Side-chain swaps in a minibinder for a TIGR00725 family protein

The target is a bacterial TIGR00725 family protein: MHNKIYIGVIGANHCSKQVAKLAYEVGQEIAKTGAILVCGGLGGVMEAACQGAKEQGGTTIGIIPGVKKEEANPYVDFPIVTGLGYARNILVVKNSQAVIALPGKYGTLSEIAFCLNFKIPLISLSNWKIKGMLKAKTPVAAVKLALKKIK

The starting binder is: DEIRAARELIRAFLGGLRRGLSIFRSQIASGDPLFDLMRELKKAMRRMMREIRKAVARLRRLLREAGLAGGESEEEREFEKFDFVEDLIESH

Predicted starting complex, target first:
Amino acid sequence: MHNKIYIGVIGANHCSKQVAKLAYEVGQEIAKTGAILVCGGLGGVMEAACQGAKEQGGTTIGIIPGVKKEEANPYVDFPIVTGLGYARNILVVKNSQAVIALPGKYGTLSEIAFCLNFKIPLISLSNWKIKGMLKAKTPVAAVKLALKKIK
Amino acid sequence: DEIRAARELIRAFLGGLRRGLSIFRSQIASGDPLFDLMRELKKAMRRMMREIRKAVARLRRLLREAGLAGGESEEEREFEKFDFVEDLIESH
Repeated sequence: MHNKIYIGVIGANHCSKQVAKLAYEVGQEIAKTGAILVCGGLGGVMEAACQGAKEQGGTTIGIIPGVKKEEANPYVDFPIVTGLGYARNILVVKNSQAVIALPGKYGTLSEIAFCLNFKIPLISLSNWKIKGMLKAKTPVAAVKLALKKIK
Repeated sequence: DEIRAARELIRAFLGGLRRGLSIFRSQIASGDPLFDLMRELKKAMRRMMREIRKAVARLRRLLREAGLAGGESEEEREFEKFDFVEDLIESH
């Protein structure tokens, strides 16, 4: 049986131009592999990654904390409303076969903790050294490593 | 059902809190802790504790409505093991 690969992207809802560029490139690289991008569907890192994936013809899924699909950034192909608020981050992680983390804030740390708890491969582009994370220096390397850990 | 969903939500957040605490303690034990990481961990752990309290309150209500109310649930007992976390956060 042949199934699509789902790669999660996590990061802050607001980010610097430098982080947005990294997220955009991660999205491009995910799309180039044919994998589906999964994220929280909002702004910042999530929007930049979705934009990069769409530029390369990829497919994007946004798991929305609220109840209105219009909350999703414009580059989400499939917005999924949940009404779960903060708890929706668990669904982003659980629906990913590997997760790539961009530099972020406390919300990202929650998702990092969920990845470690559920033992989902986690690749980080941040400078934080956290036991259990795999580090990558570039978007290309991050996506390659993610695919390697999915098998 | 709603009771099972509430229990699963509590367990997921407890797992996340446990992992966040492990990371926080490793920073405390470090000779070179990252201040910004510790600051963000505090926020994440406080948020997860808030979410657990909400979900426990909901579980208690659901159990009463179903006529299953009794002593503490397993999830409540597990959460009580984290009562020290706020003091730990404040001291570092």

Every structure and binding outcome here comes from computation rather than experiment.

Step 1 tests E40L+M48T against the starting binder, our reference until something outranks it. The predicted verdict is a large loss. In the reference, binder E40 lies against target K105, Y106, L109 and W128 and hydrogen-bonds to the Y106 backbone, while binder M48 meets target F114. Leucine cannot make that bond, and threonine has less reach than methionine. Either could matter, but the variant cannot be placed reliably on the target.

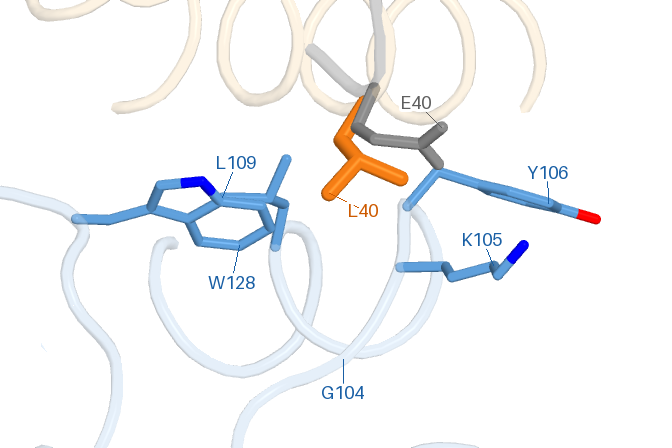
E40L is overlaid on the reference pose near target K105, Y106 and W128, with the old side chain gray, the new one orange and target residues blue. Here and below, any dashes link polar atoms that lie close in one sampled model; the text follows the consensus of the predictions, so the two can differ.

With G15Q+A44W in place in step 2, the binder is predicted to hold the target much more loosely. Binder G15 originally grazes target N117, and binder A44 sits against target Y106. No dependable complex emerges. Tryptophan may be too large for the space alanine occupies, though the glutamine could also contribute.

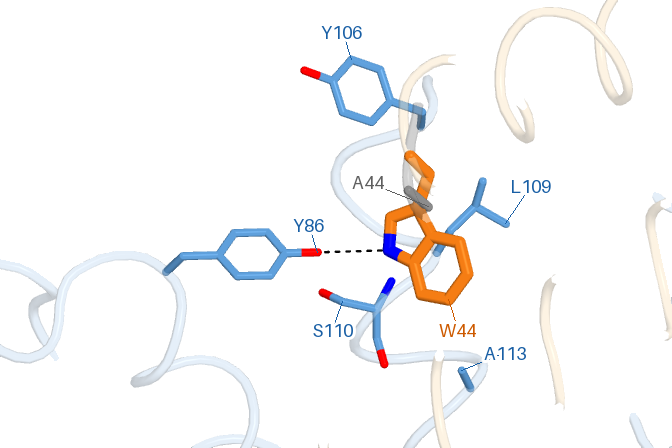
A44W is shown among target Y86, Y106, L109, S110 and A113.

Relative to the reference, Q27D+E51F in step 3 makes the modelled interaction far weaker. Binder Q27 only brushes target K129, whereas binder E51 rests on target Y86. An acid near lysine and a ring near tyrosine both sound attractive, yet the variant's position is too uncertain to show either pairing.

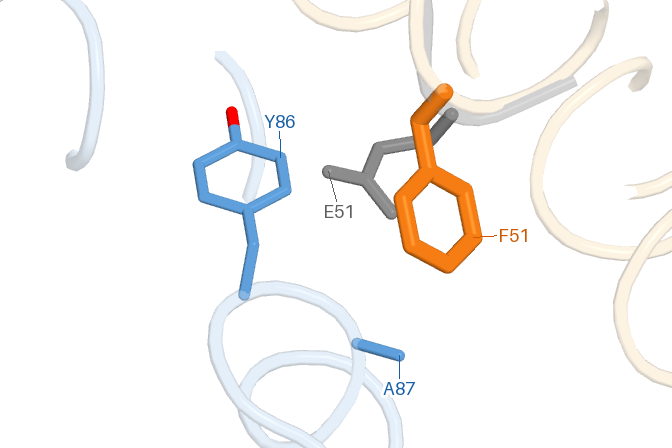
E51F is overlaid on the reference pose beside target Y86 and A87.

In step 4, E40I+R47Q seems to strongly disfavor complex formation in the prediction. Binder position 40 again gives up its hydrogen-bonding carboxylate, and the long binder R47, which leans on target Y86, becomes shorter and neutral. Without a trustworthy structure, the cause stays open. The starting binder remains the reference.

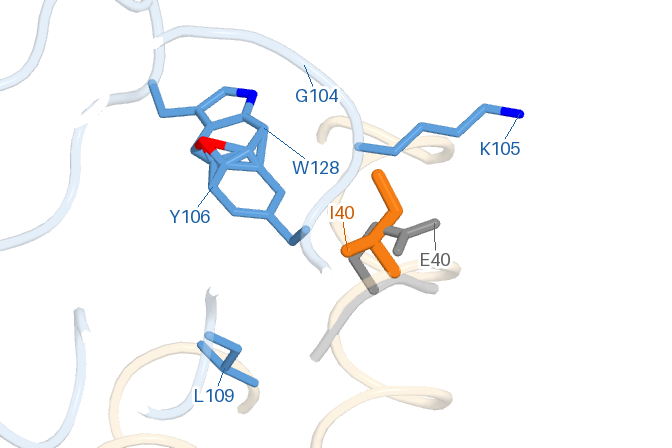
E40I is shown with target K105, Y106, L109 and W128.

Step 5 tests G16A+L34D, and the computed verdict is a large gain. On the binder's first helix, G16 only skims target A113, F114 and N117, but A16 settles against F114. Binder loop position 34 grazes target W128 both before and after. Elsewhere, binder R19 and the G15 backbone gain hydrogen bonds to target N117, and binder M48 shifts from target F114 to S110. Alanine's methyl plausibly fills a small gap and steadies the helix, although neither swap is tested alone. Both carry forward into the new reference.

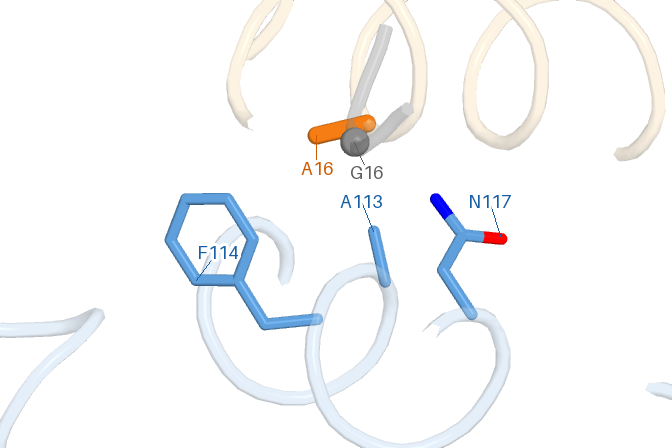
G16A is shown facing target A113, F114 and N117.

Once F13I+M48F is introduced in step 6, the binder is expected to bind far more loosely. Binder F13 spans target Y86, A87, I90 and F114, while isoleucine there scarcely reaches F114. Binder F48 keeps target S110 and adds Y86. The likeliest reading is that a ring at 48 cannot make up for the broad nonpolar coverage lost at 13.

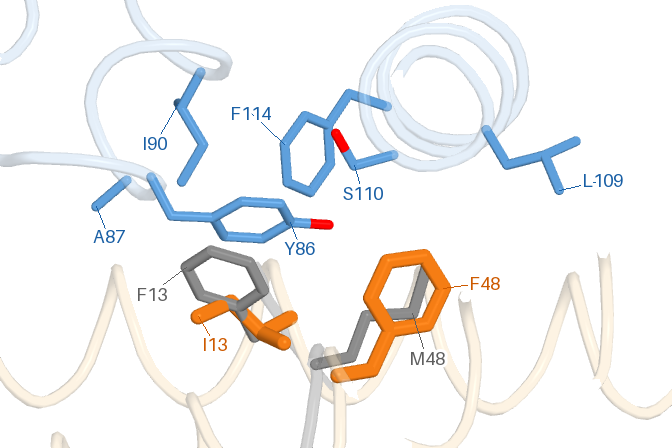
F13I+M48F is shown with target Y86, A87, I90, S110 and F114.

Compared with the reference, D34W+R47M in step 7 makes the predicted interaction much weaker. Binder W34 now lies on target N127 and W128, and binder M47 retains arginine's neighbors, target Y86 and Y106. Both hydrogen bonds to target N117 disappear, with binder R19 bonding to the target L116 backbone instead. That rearrangement or the removed charges may outweigh the extra packing.

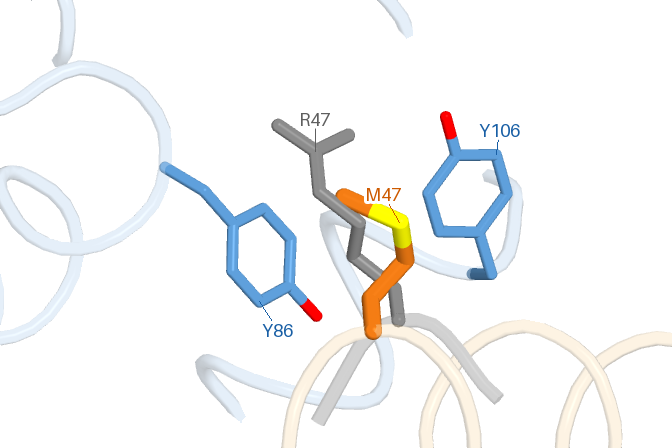
R47M is shown beside target Y86 and Y106.

In step 8, F13A+A44E appears to sharply disfavor the modelled complex. The swaps strip the ring from binder position 13 and put a longer, charged side chain at 44, where alanine meets target Y106. A cavity and a crowded carboxylate are reasonable suspects, but there is no credible bound arrangement in which to check them.

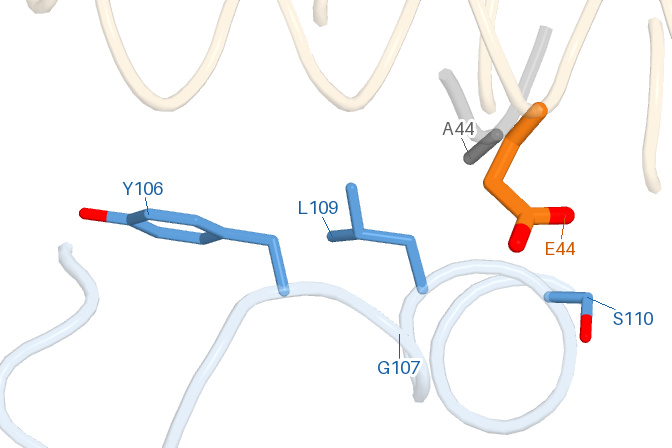
A44E is shown near target Y106, G107, L109 and S110.

Step 9 tests S22A+I23L, with a large loss as the predicted verdict. Binder position 22 has no lasting target contact in either form, and binder L23 touches target I130 just as isoleucine does. Binder L37 loses target I130, and binder G15 loses its bond to target N117. The altered branching may shift the fit, but these contacts hardly explain so large a drop.

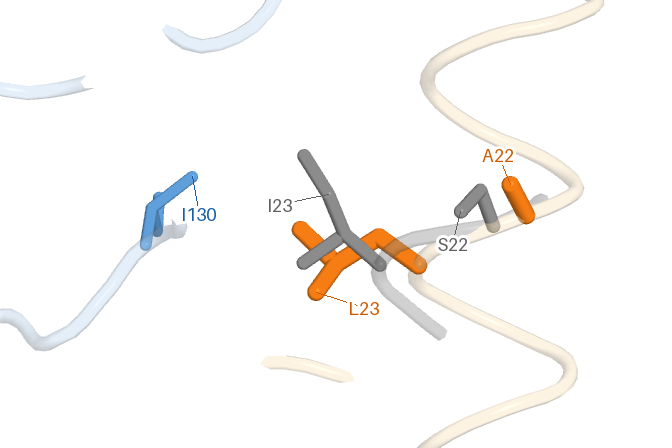
S22A+I23L is shown with target I130.

With I23M+R47W installed in step 10, the binder is computed to bind much less tightly. Both residues gain neighbors: binder M23 adds target A113, and binder W47 adds target S110. However, binder F13 loses target Y86, and both hydrogen bonds to target N117 go. The new side chains may be displacing more useful contacts. The reference is still the step 5 design.

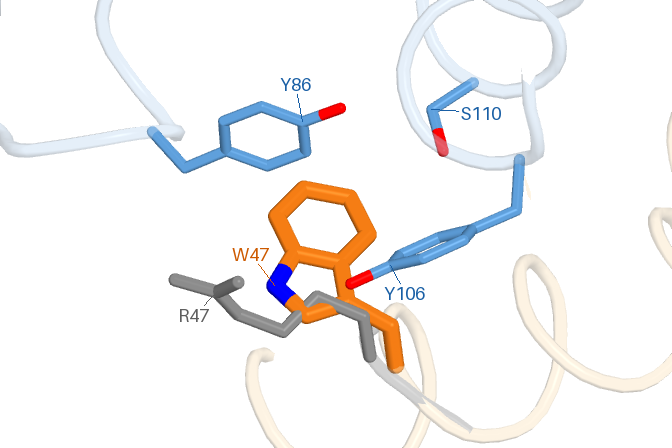
R47W is shown among target Y86, Y106 and S110.

Relative to the reference, L9I+R19V in step 11 makes the predicted interaction stronger. Binder I9 rests on target I90, which leucine only brushes. Binder V19 keeps target A113 and L116 and lies against N117 without a hydrogen bond. The bond from binder G15 also goes, while binder A16 gains target A113. Compact nonpolar side chains may let this helix sit more snugly, and the N117 bonds appear dispensable, so their loss alone is a poor explanation for earlier setbacks. The two swaps share the credit and join the reference.

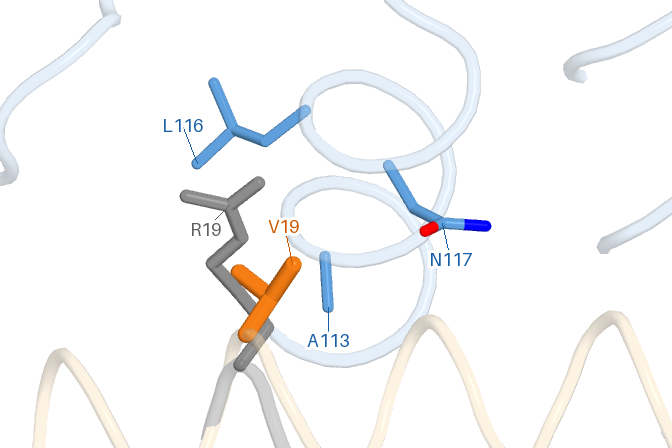
R19V is shown against target A113, L116 and N117.

In step 12, G20L+M48K seems to leave predicted complex formation about unchanged. Binder G20 has no consistent partner, but L20 reaches target L109 and A113. Binder K48 exchanges methionine's contact with target S110 for packing and a hydrogen bond to target Y86. The cost of partly burying a charge might offset these additions, or both swaps may be nearly neutral. Neither is kept.

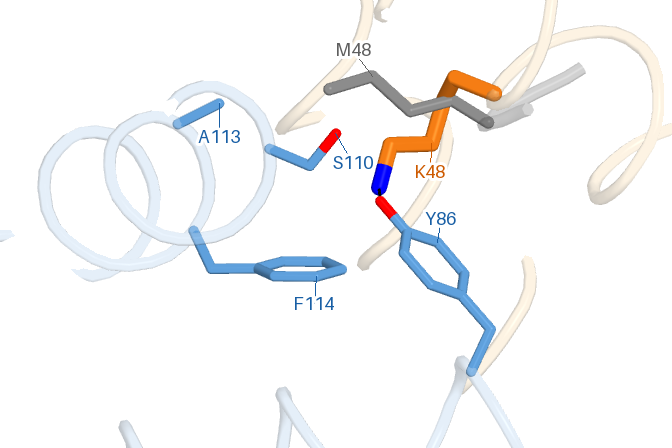
M48K is shown with target Y86, S110, A113 and F114.

Step 13 tests L41Q+E51V, and the modelled verdict is a large loss. Binder Q41 still meets target L109, and binder V51 still meets target Y86. Nearby, though, binder E40 loses target K105 and its bond to the Y106 backbone, and binder L37 leaves target W128. A polar amide against leucine, a shorter side chain at 51, or both may unsettle the binder's second helix.

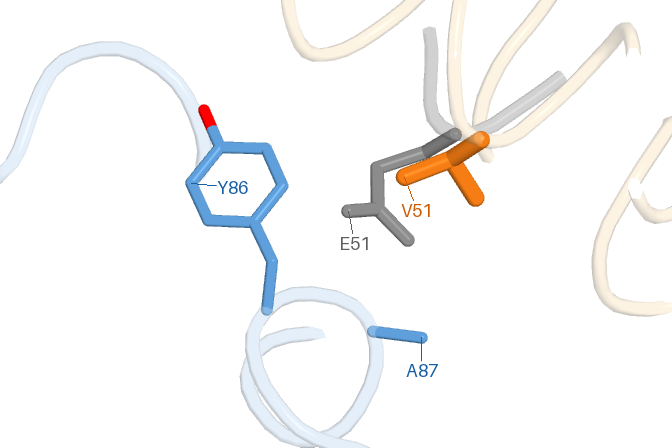
E51V is shown next to target Y86 and A87.

Once V19Y+E40V is made in step 14, the binder is predicted to grip far more loosely. Binder Y19 leaves target N117 and extends to I112 and I130, while binder I23 loses that I130 contact. Binder V40 retains only target Y106, without the hydrogen bond. Together with steps 1 and 4, this suggests that the glutamate matters, although it is never swapped alone.

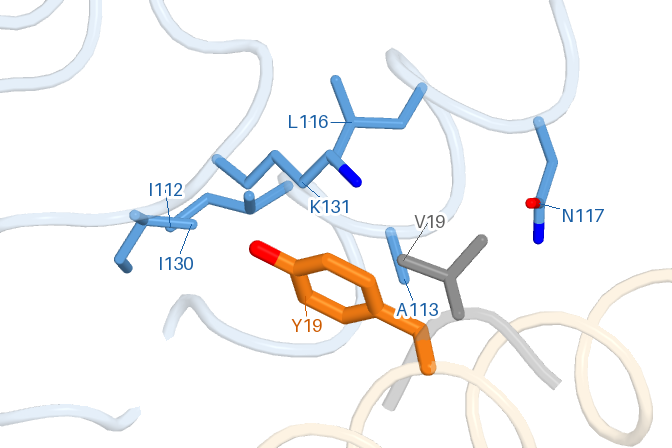
V19Y is shown among target I112, A113, L116, N117 and I130.

Against the reference, A12G+V19I in step 15 makes the computed interaction far weaker. Binder A12 sits on target I90, which glycine only skims, while binder I19 keeps the same partners as valine. Across the interface, binder L37, E40 and A44 lose target I130, K105 and Y106, respectively. Glycine's missing methyl and flexibility may loosen the helix, or isoleucine's extra bulk may tilt it.

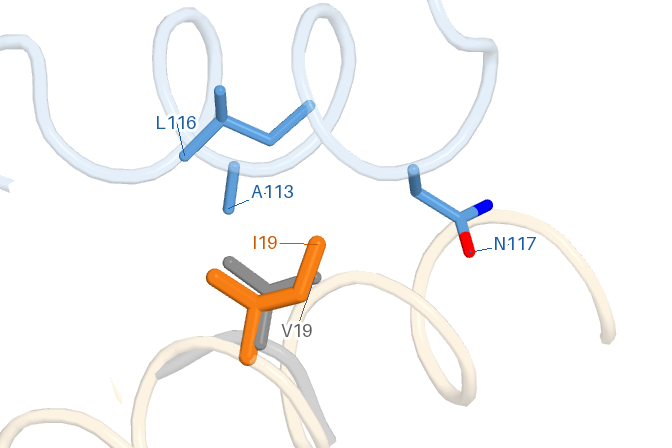
V19I is shown beside target A113, L116 and N117.

In step 16, G15Y+A16Y seems to heavily disfavor the predicted complex. In the reference, binder G15 grazes target N117 and binder A16 nestles against target A113 and F114. Two bulky rings probably cannot fit where the helices approach so closely, but the variant gives no reliable structure to confirm this.

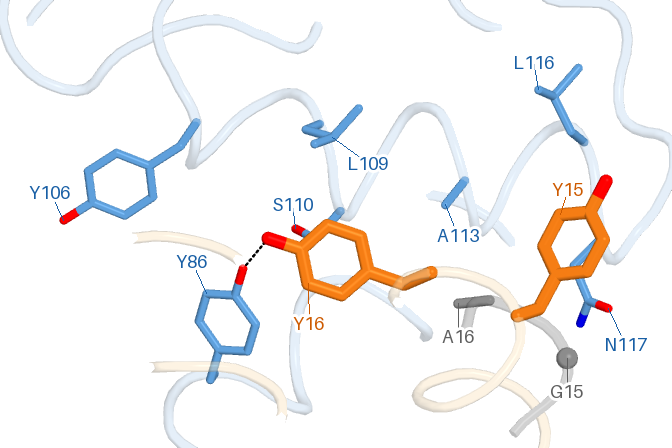
G15Y+A16Y is shown with target residues including A113, L116 and N117.

The best design overall is the step 11 reference, carrying L9I+G16A+R19V+L34D. Its interface is confidently modelled, and it is predicted to bind far better than the start.

Its sequence is: DEIRAAREIIRAFLGALRVGLSIFRSQIASGDPDFDLMRELKKAMRRMMREIRKAVARLRRLLREAGLAGGESEEEREFEKFDFVEDLIESH

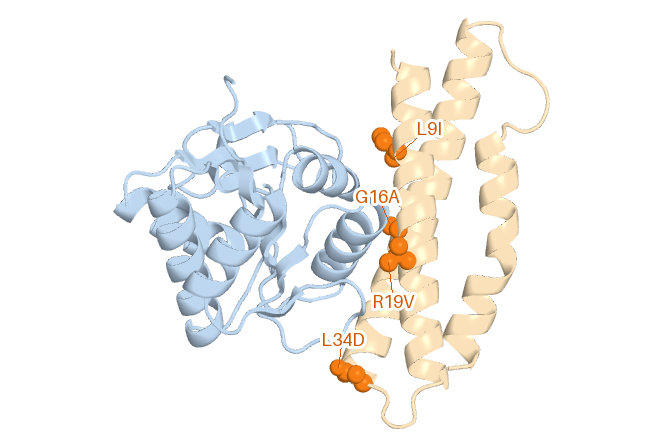
The whole final complex shows the target in pale blue and the binder in pale orange, with the L9I+G16A+R19V+L34D side chains as orange spheres.

On the binder's first helix, the predictions favor a close nonpolar fit: I9 and A12 against target I90, an aromatic F13 across target Y86, A87, I90 and F114, a small A16 against target A113 and F114, a compact V19 by target L116, and I23 on target I130. On the second helix, they favor leucines at 37 and 41 against target L109, a glutamate at 40 bonding to the target Y106 backbone, a small A44 beside that tyrosine, and long, charged R47 and E51 along target Y86.

They disfavor bulky rings at binder positions 15, 16 and 44, nonpolar replacements for E40, and removal of the F13 ring. Because the swaps come in pairs, each single-position preference is an inference. Taken together, the predictions favor small adjustments that keep both helices seated over large side chains that add contacts locally while disturbing others.